Student: The target is the DnaD domain protein from Bacillaceae: MRKQTVAQYFEFLESKGFRLDKDVFRFVQFGQQYTQASDELTIIALEWTLKVQRQFDGSFFLALLEEWKQQQIITRQQARLFMKEKGFINE

The starting minibinder is: PKKSKEVKELARRYLKEAEETGLYFENLTELSEIILKEYPKDFTPWELRGIRTSLRFMKVAAKLPKEEALELLKEMAKIIEKIVEKDNN

Computed backbone of the complex, before any changes:
């Protein structure tokens, strides 16, 4: 069974009461193509963006994906360690 | 860091020109380059990284068909405006 797609994730967020503009969805899709990120990594970047910024922040989202590509970050745990190292996680 | 009045006025001028002329790529890339070169102290390190990433994104997006490119560049204009107008107090 394939992992969740970006489109399925947006449907999930809407079912949870998050109202994201349709232009956000298109921006995320292009950012995924731009960085050649998997659906999983794209979703992880969006989740961290929403968690840290409390709203969609396209510049932050793109910067995460680009940096993760540069550092070969591909898993959720790797992404979390990156966020902790950069100081985005409060302990 | 706090964004100076000068960088806010600069951004407003470039964004207004982009809206009035439709030349979003030209105005946004020039604004971004000026920020990175002349006003880096007004921004956090992560804000500067976001602006650099936005520059690269805009260069790729501008190669798309005109309608699609314009939509993405207008969204980028909103993002850059929010970054510049946000104080980091």
């Amino acid at each position: 069974m394939r992992k969740q797609t970006v489109a399925q994730y947006f449907e999930f967020l809407e079912s949870k009461g998050f109202r994201l503009d349709k232009d956000v969805f298109r921006f995320v899709q292009f950012g995924q193509q731009y960085t050649q990120a998997s659906d999983e990594l794209t979703i992880i970047a969006l989740e961290w963006t929403l968690k840290v910024q409390r709203q969609f922040d396209g510049s932050f989202f793109l910067a995460l994906l680009e940096e993760w590509k540069q550092q070969q970050i591909i898993t959720r745990q790797q992404a979390r360690l990156f966020m902790k190292e950069k100081g985005f996680i409060n302990e | 860091p706090k964004k100076s009045k000068e960088v806010k006025e600069l951004a407003r001028r470039y964004l207004k020109e982009a809206e009035e002329t439709g030349l979003y790529f030209e105005n946004l890339t020039e604004l971004s380059e000026i920020i990175l070169k002349e006003y880096p102290k007004d921004f956090t390190p992560w804000e500067l990284r976001g602006i650099r990433t936005s520059l690269r994104f805009m260069k790729v997006a501008a190669k798309l068909p005109k309608e699609e490119a314009l939509e993405l560049l207008k969204e980028m204009a909103k993002i850059i405006e929010k970054i510049v107008e946000k104080d980091n107090n």

Tutor: Every structure and outcome here comes from computational prediction, with nothing measured in a lab.

Student: Could the binder mutations R56M+A61R+E75V weaken the interaction with the target?

Tutor: Yes, they are predicted to weaken it greatly. In the starting binder, R56 forms a salt bridge with target E66, while A61 and E75 rest against target F30 and F27, respectively. The variant has no reliable pose. Losing the bridge or crowding F30 with arginine could be responsible.

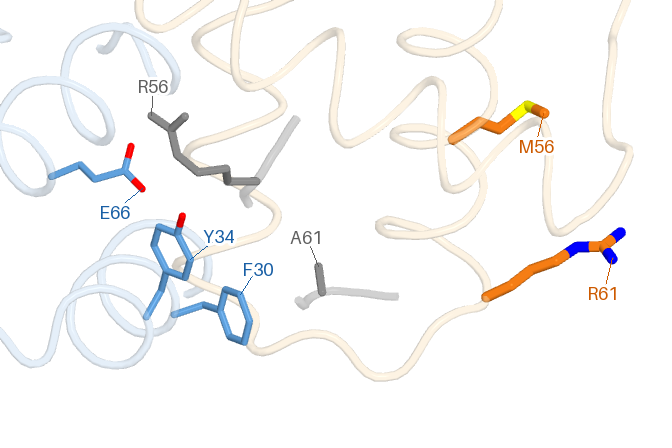
R56M+A61R overlaid on the earlier pose near target F30, Y34 and E66, with old side chains gray, new ones orange and target residues blue. Each close-up shows one of several predicted models, with close polar atoms joined by dashes; the discussion ignores those that don't recur across predictions.

Student: Does L72Y reduce the binder's affinity?

Tutor: Yes, predicted affinity falls sharply. L72, on the binder's fourth helix, lies against target F27 and F30. With tyrosine there, the binder cannot be placed confidently, which suggests that a larger ring with a polar tip fits this hydrophobic patch poorly.

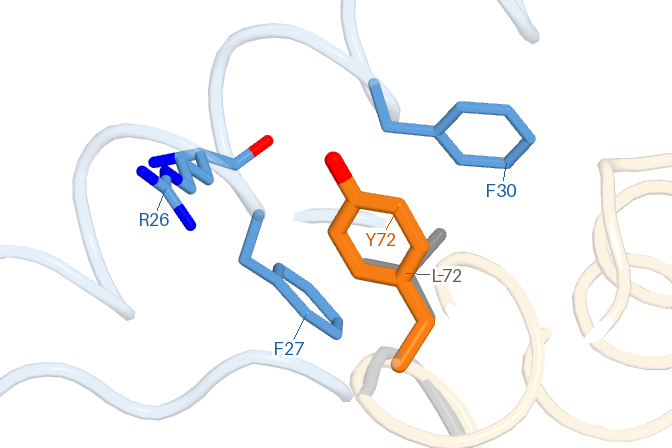
L72Y overlaid on the earlier pose beside target R26, F27 and F30.

Student: Would L64V+I83L make a better or a worse binder?

Tutor: A much worse one, by prediction. The binder's loop residue L64 originally touches target F30, and its I83 only grazes target S59. The shorter valine may fail to reach F30, but no dependable pose emerges to show that.

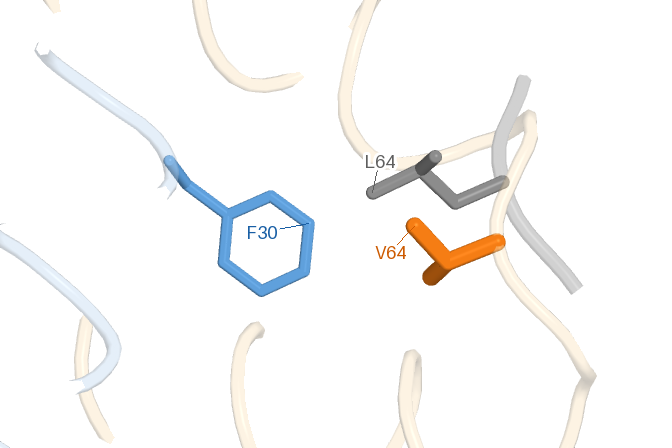
L64V beside target F30.

Student: Could L64M+L72E+I83Q boost binding?

Tutor: No, predicted binding drops severely, and the placement becomes uncertain. Methionine keeps binder position 64 hydrophobic, and I83 was peripheral. My main suspect is L72E, which puts a charge where leucine covered target F27 and F30.

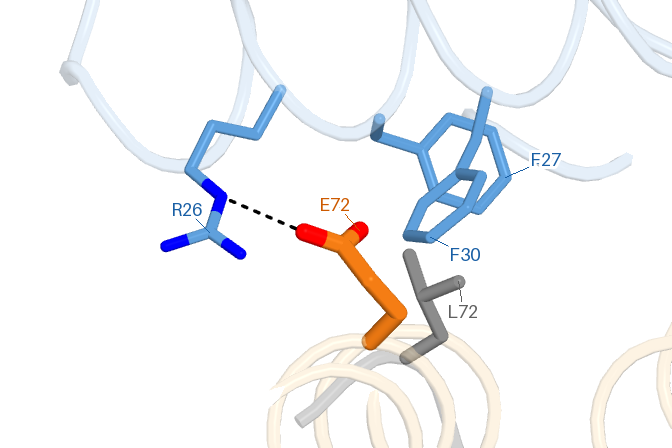
L72E beside target R26, F27 and F30.

Student: Could F57L+I83V weaken the interaction?

Tutor: Yes, the pair is expected to weaken it a great deal. F57, on the binder's third helix, sits among target F27, F30, Y34 and L62. Leucine may fit that space differently, but with I83 also changed and no trustworthy pose, the cause stays open.

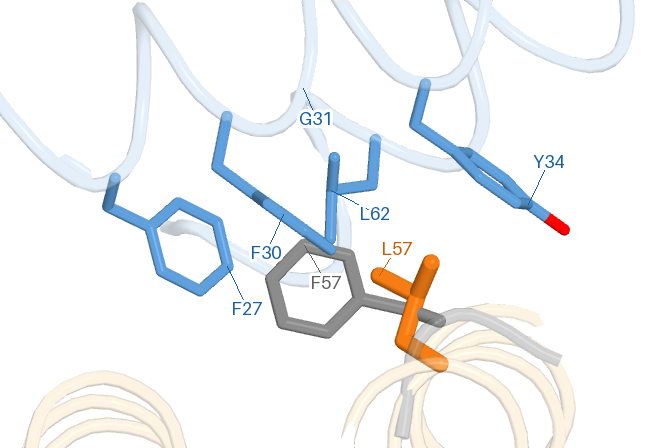
F57L among target F27, F30, Y34 and L62.

Student: Does R49G+L64F+L72E lower affinity?

Tutor: Yes, a large drop is predicted, with no settled pose. Binder R49 had touched target A63 and paired with target E67. Glycine removes that side chain and may loosen the helix. Meanwhile, L64F adds bulk by target F30, and L72E again brings charge to the aromatic patch.

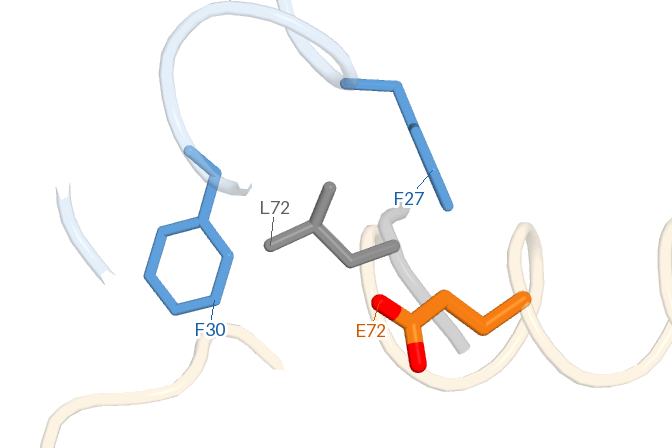
L72E overlaid on the earlier pose by target F27 and F30.

Student: Is the binder better or worse with R49K+G50E+L64M?

Tutor: Neither; predicted binding stays comparable. Binder K49 keeps the salt bridge to target E67, and M64 still meets target F30. Where binder G50 hydrogen-bonded to target S59 through its backbone, E50 bonds to S59 and lies against S59 and F60. Its closeness to the target's negative D57 may offset that extra contact. The start remains the running best.

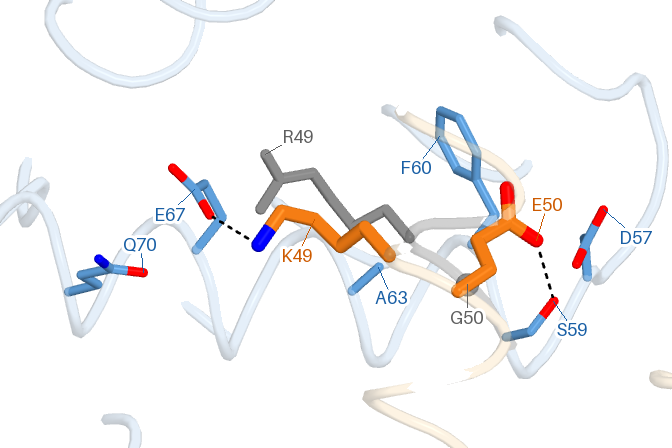
R49K+G50E near target D57, S59, F60 and E67.

Student: Could G50S+F57Y+E71D strengthen binding?

Tutor: No, computed binding falls steeply, and the new contacts are uncertain. Tyrosine adds a hydroxyl to the hydrophobic surroundings of binder F57, aspartate may be too short to keep E71's salt bridge with target R26, and serine adds a side chain near target S59. Any could contribute.

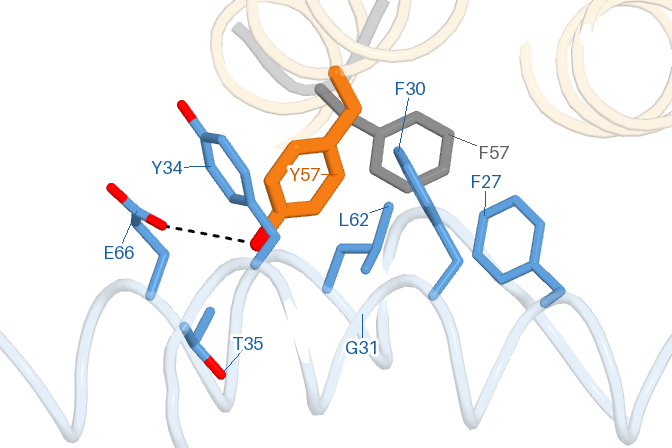
F57Y among target F27, F30, Y34 and L62.

Student: Might W46L+R49N+I51Y weaken the interaction?

Tutor: Yes, a large loss is expected. Binder W46 spans a hydrophobic patch of target F60, A63, L64, F82 and F88, which leucine probably cannot cover. Asparagine gives up the charge that paired with target E67, and I51Y enlarges a residue that only brushed target S59. Without a credible pose, these remain inferences.

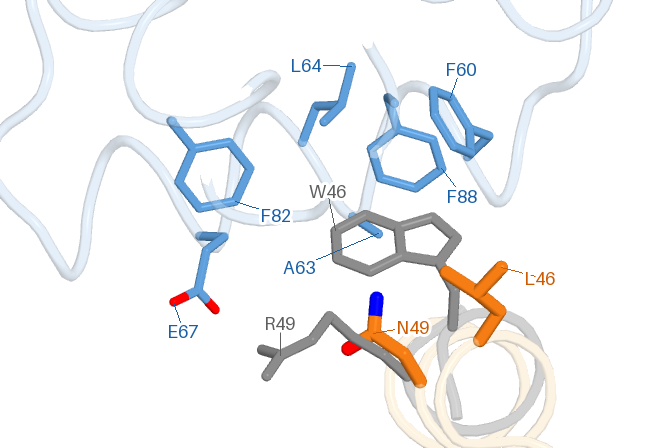
W46L+R49N overlaid on the earlier pose near target F60, E67, F82 and F88.

Student: Does E19K+R49K+I79E reduce affinity?

Tutor: Yes, modelled affinity drops greatly, leaving no clear pose. Binder E19 has no steady target contact, and R49K was tolerated in round seven. That points toward I79E, which replaces a hydrophobic side chain lying on target F27, G58 and S59.

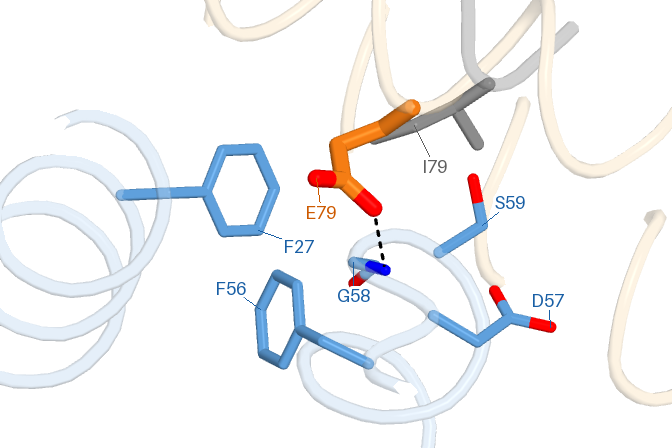
I79E near target F27, D57, G58 and S59.

Student: Does V60M+L72R+K86H give a better or a worse binder?

Tutor: A far worse one in the prediction, and the pose is unresolved. Binder V60 touched target F30 and Y34, while K86 hardly reached target Q53. Arginine puts charge where binder L72 met target F27 and F30. Every replacement of L72 so far accompanies a loss, though only tyrosine was tried alone.

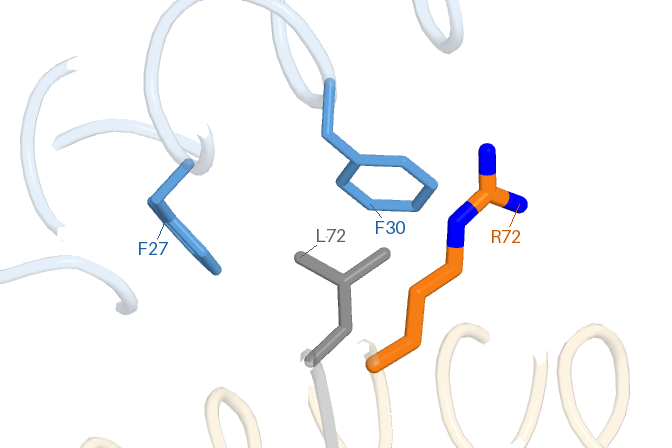
L72R beside target F27 and F30.

Student: Could I79E alone boost binding?

Tutor: No, predicted binding falls greatly, again without a reliable placement. In the starting background, glutamate may sacrifice the packing on target F27 and approach the negative target D57 without enough compensation.

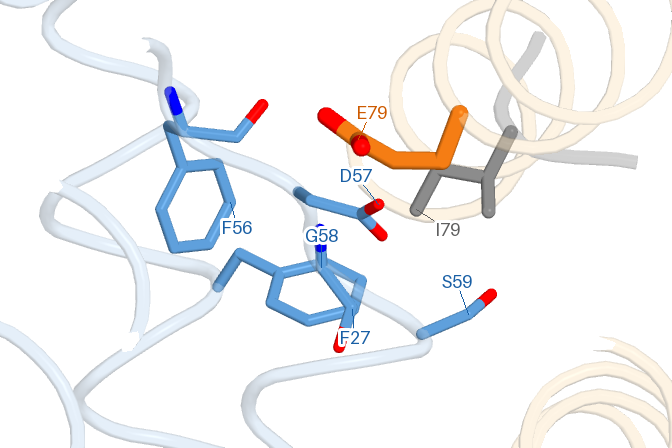
I79E beside target F27, D57, G58 and S59.

Student: Could G50E+S54L+I79E weaken the interaction?

Tutor: Unlikely; the set is predicted to strengthen it greatly, and all three mutations enter the running best. Binder L54 packs against target S59, which serine scarcely reached. E50 hydrogen-bonds to S59 and touches target F60. E79 leaves target F27 and hydrogen-bonds to the backbone of target G58 and S59, while binder M76 gains contact with target F30. Both glutamates sit near target D57, but enclosing S59 may outweigh the repulsion. Since I79E alone fared badly, context matters, and no single mutation earns the credit.

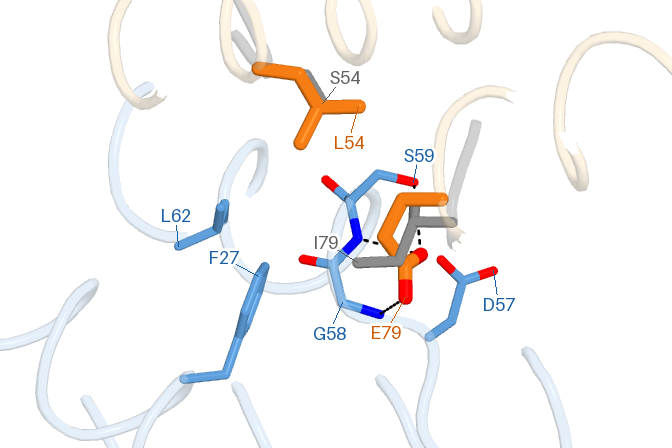
I79E+S54L near target D57, G58, S59 and L62.

Student: On that background, does R49K+R56P+L64F reduce affinity?

Tutor: Yes, heavily, according to the prediction. Binder K49 still pairs with target E67, and F64 still touches target F30. But target E66 loses both its salt bridge from binder R56 and its hydrogen bond from binder T53. Proline, which removes the charge and tends to distort helices, is the likeliest cause.

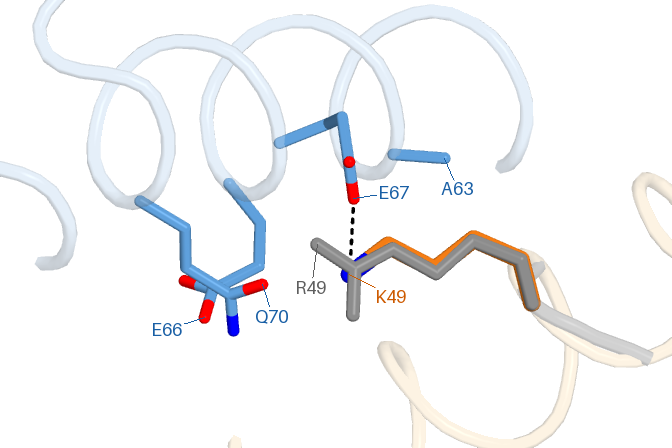
R49K near target A63, E66, E67 and Q70.

Student: Would E71R+E75Q make a better or a worse binder?

Tutor: A better one, by prediction, and both are carried forward. Binder Q75 stays on target F27 while dropping the negative charge beside target D23. R71 also removes a like charge near D23, but trades a salt bridge with target R26 for possible repulsion. Relief around D23 plausibly outweighs that cost.

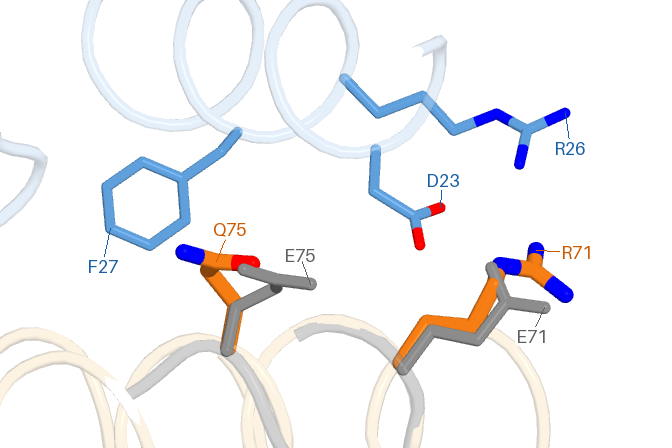
E71R+E75Q beside target D23, R26 and F27.

Student: Could E79I+K82Y boost binding?

Tutor: No, modelled binding drops sharply. Binder I79 regains target F27 but loses the backbone hydrogen bonds to G58 and S59. In the running best, binder K82 forms a salt bridge with target D57 and a hydrogen bond with S59, whereas tyrosine merely skims target Q55 and D57. That lysine may help balance the nearby acidic residues.

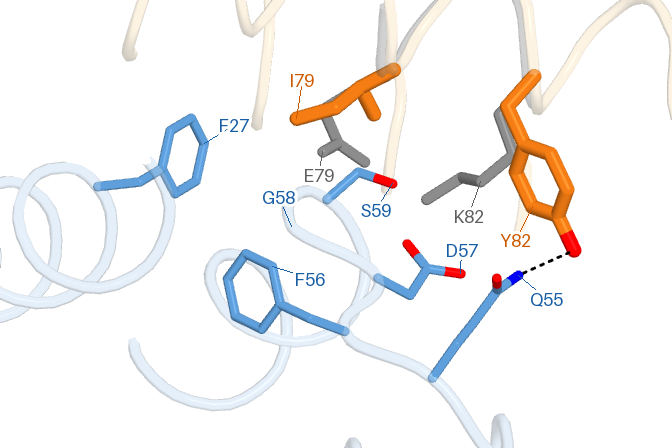
E79I+K82Y near target F27, Q55, D57, G58 and S59.

Student: Could F57A weaken the interaction?

Tutor: Unlikely; the mutation is expected to strengthen it, and joins the running best. Binder A57 keeps contact with target F30 and Y34 while giving up G31 and L62, and binder R71 now rests against target R26. The contacts do not readily explain the gain. A small residue might let the helices settle better in this background.

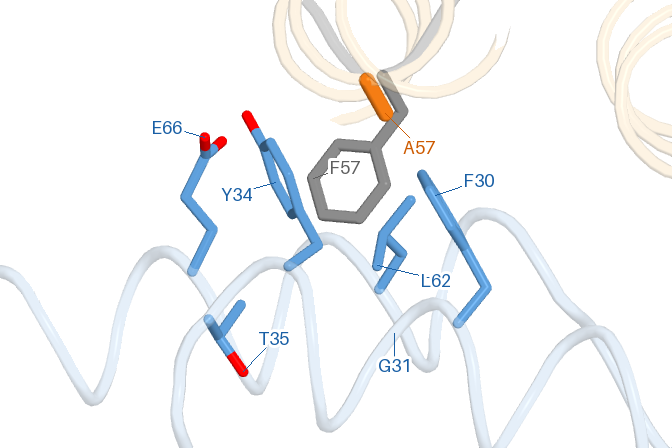
F57A among target F30, G31, Y34 and L62.

Student: Does E79Y reduce affinity?

Tutor: No, predicted affinity is about level, so the running best keeps E79. Tyrosine gives up the backbone hydrogen bonds but touches target F27, G58 and S59 and removes a charge near D57. Binder E50 and Q75 gain hydrogen bonds to the backbone of target F60 and D23, respectively. This tolerance hints that losing K82 mattered in round sixteen.

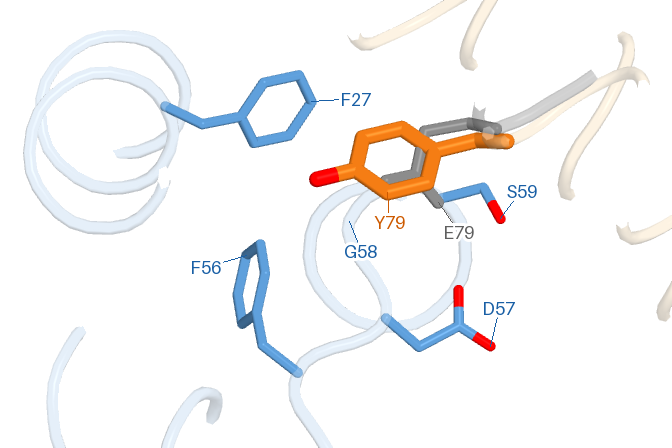
E79Y near target F27, D57, G58 and S59.

Student: Is the binder better or worse with R71Q?

Tutor: Neither; it is predicted to stay comparable, so R71 remains. Glutamine still lies against target R26, without the like charge. Binder L72 also reaches R26, and Q75 hydrogen-bonds to the backbone of target D23. Position 71 apparently needs no positive charge.

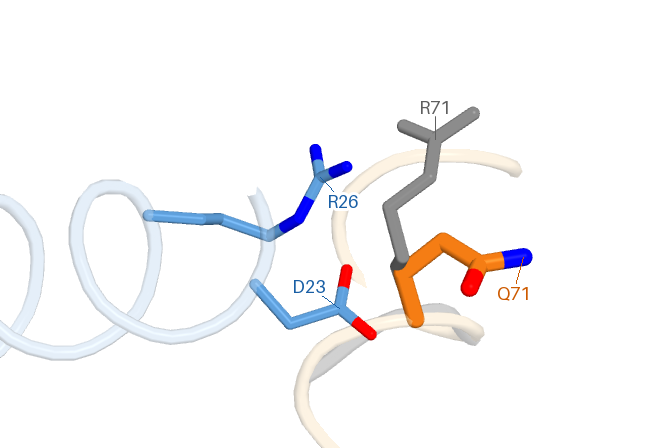
R71Q beside target D23 and R26.

Student: Which design is best overall?

Tutor: The one carrying G50E+S54L+F57A+E71R+E75Q+I79E, predicted to bind far better than the start and with a confidently modelled interface: PKKSKEVKELARRYLKEAEETGLYFENLTELSEIILKEYPKDFTPWELREIRTLLRAMKVAAKLPKEEALRLLKQMAKEIEKIVEKDNN

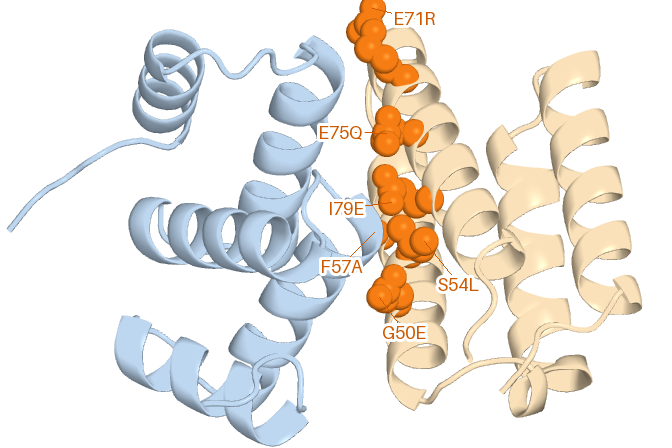
The final complex, with the target pale blue, the binder pale orange and side chains that differ from the start as orange spheres.

Student: What does this target want from a binder?

Tutor: The predictions favor hydrophobic cover on two patches. Binder W46 spans the one around target F60, F82 and F88. Binder V60, A61, L64, L72 and M76 cover the one formed by target F27, F30 and Y34, with alanine preferred to phenylalanine at binder position 57 in the later background.

They also favor positive side chains at binder 49 and 56 for target E67 and E66, supported by binder T53. Around target S59, they favor binder E50, L54 and E79 together, with K82 pairing with target D57; tyrosine serves comparably at 79. Near target D23, they prefer binder 71 and 75 without negative charge.

They disfavor tyrosine or a charge at binder 72, proline at 56, and glutamate at 79 without its partners. Shrinking W46 or replacing K82 also looks risky, though each was changed only alongside other mutations.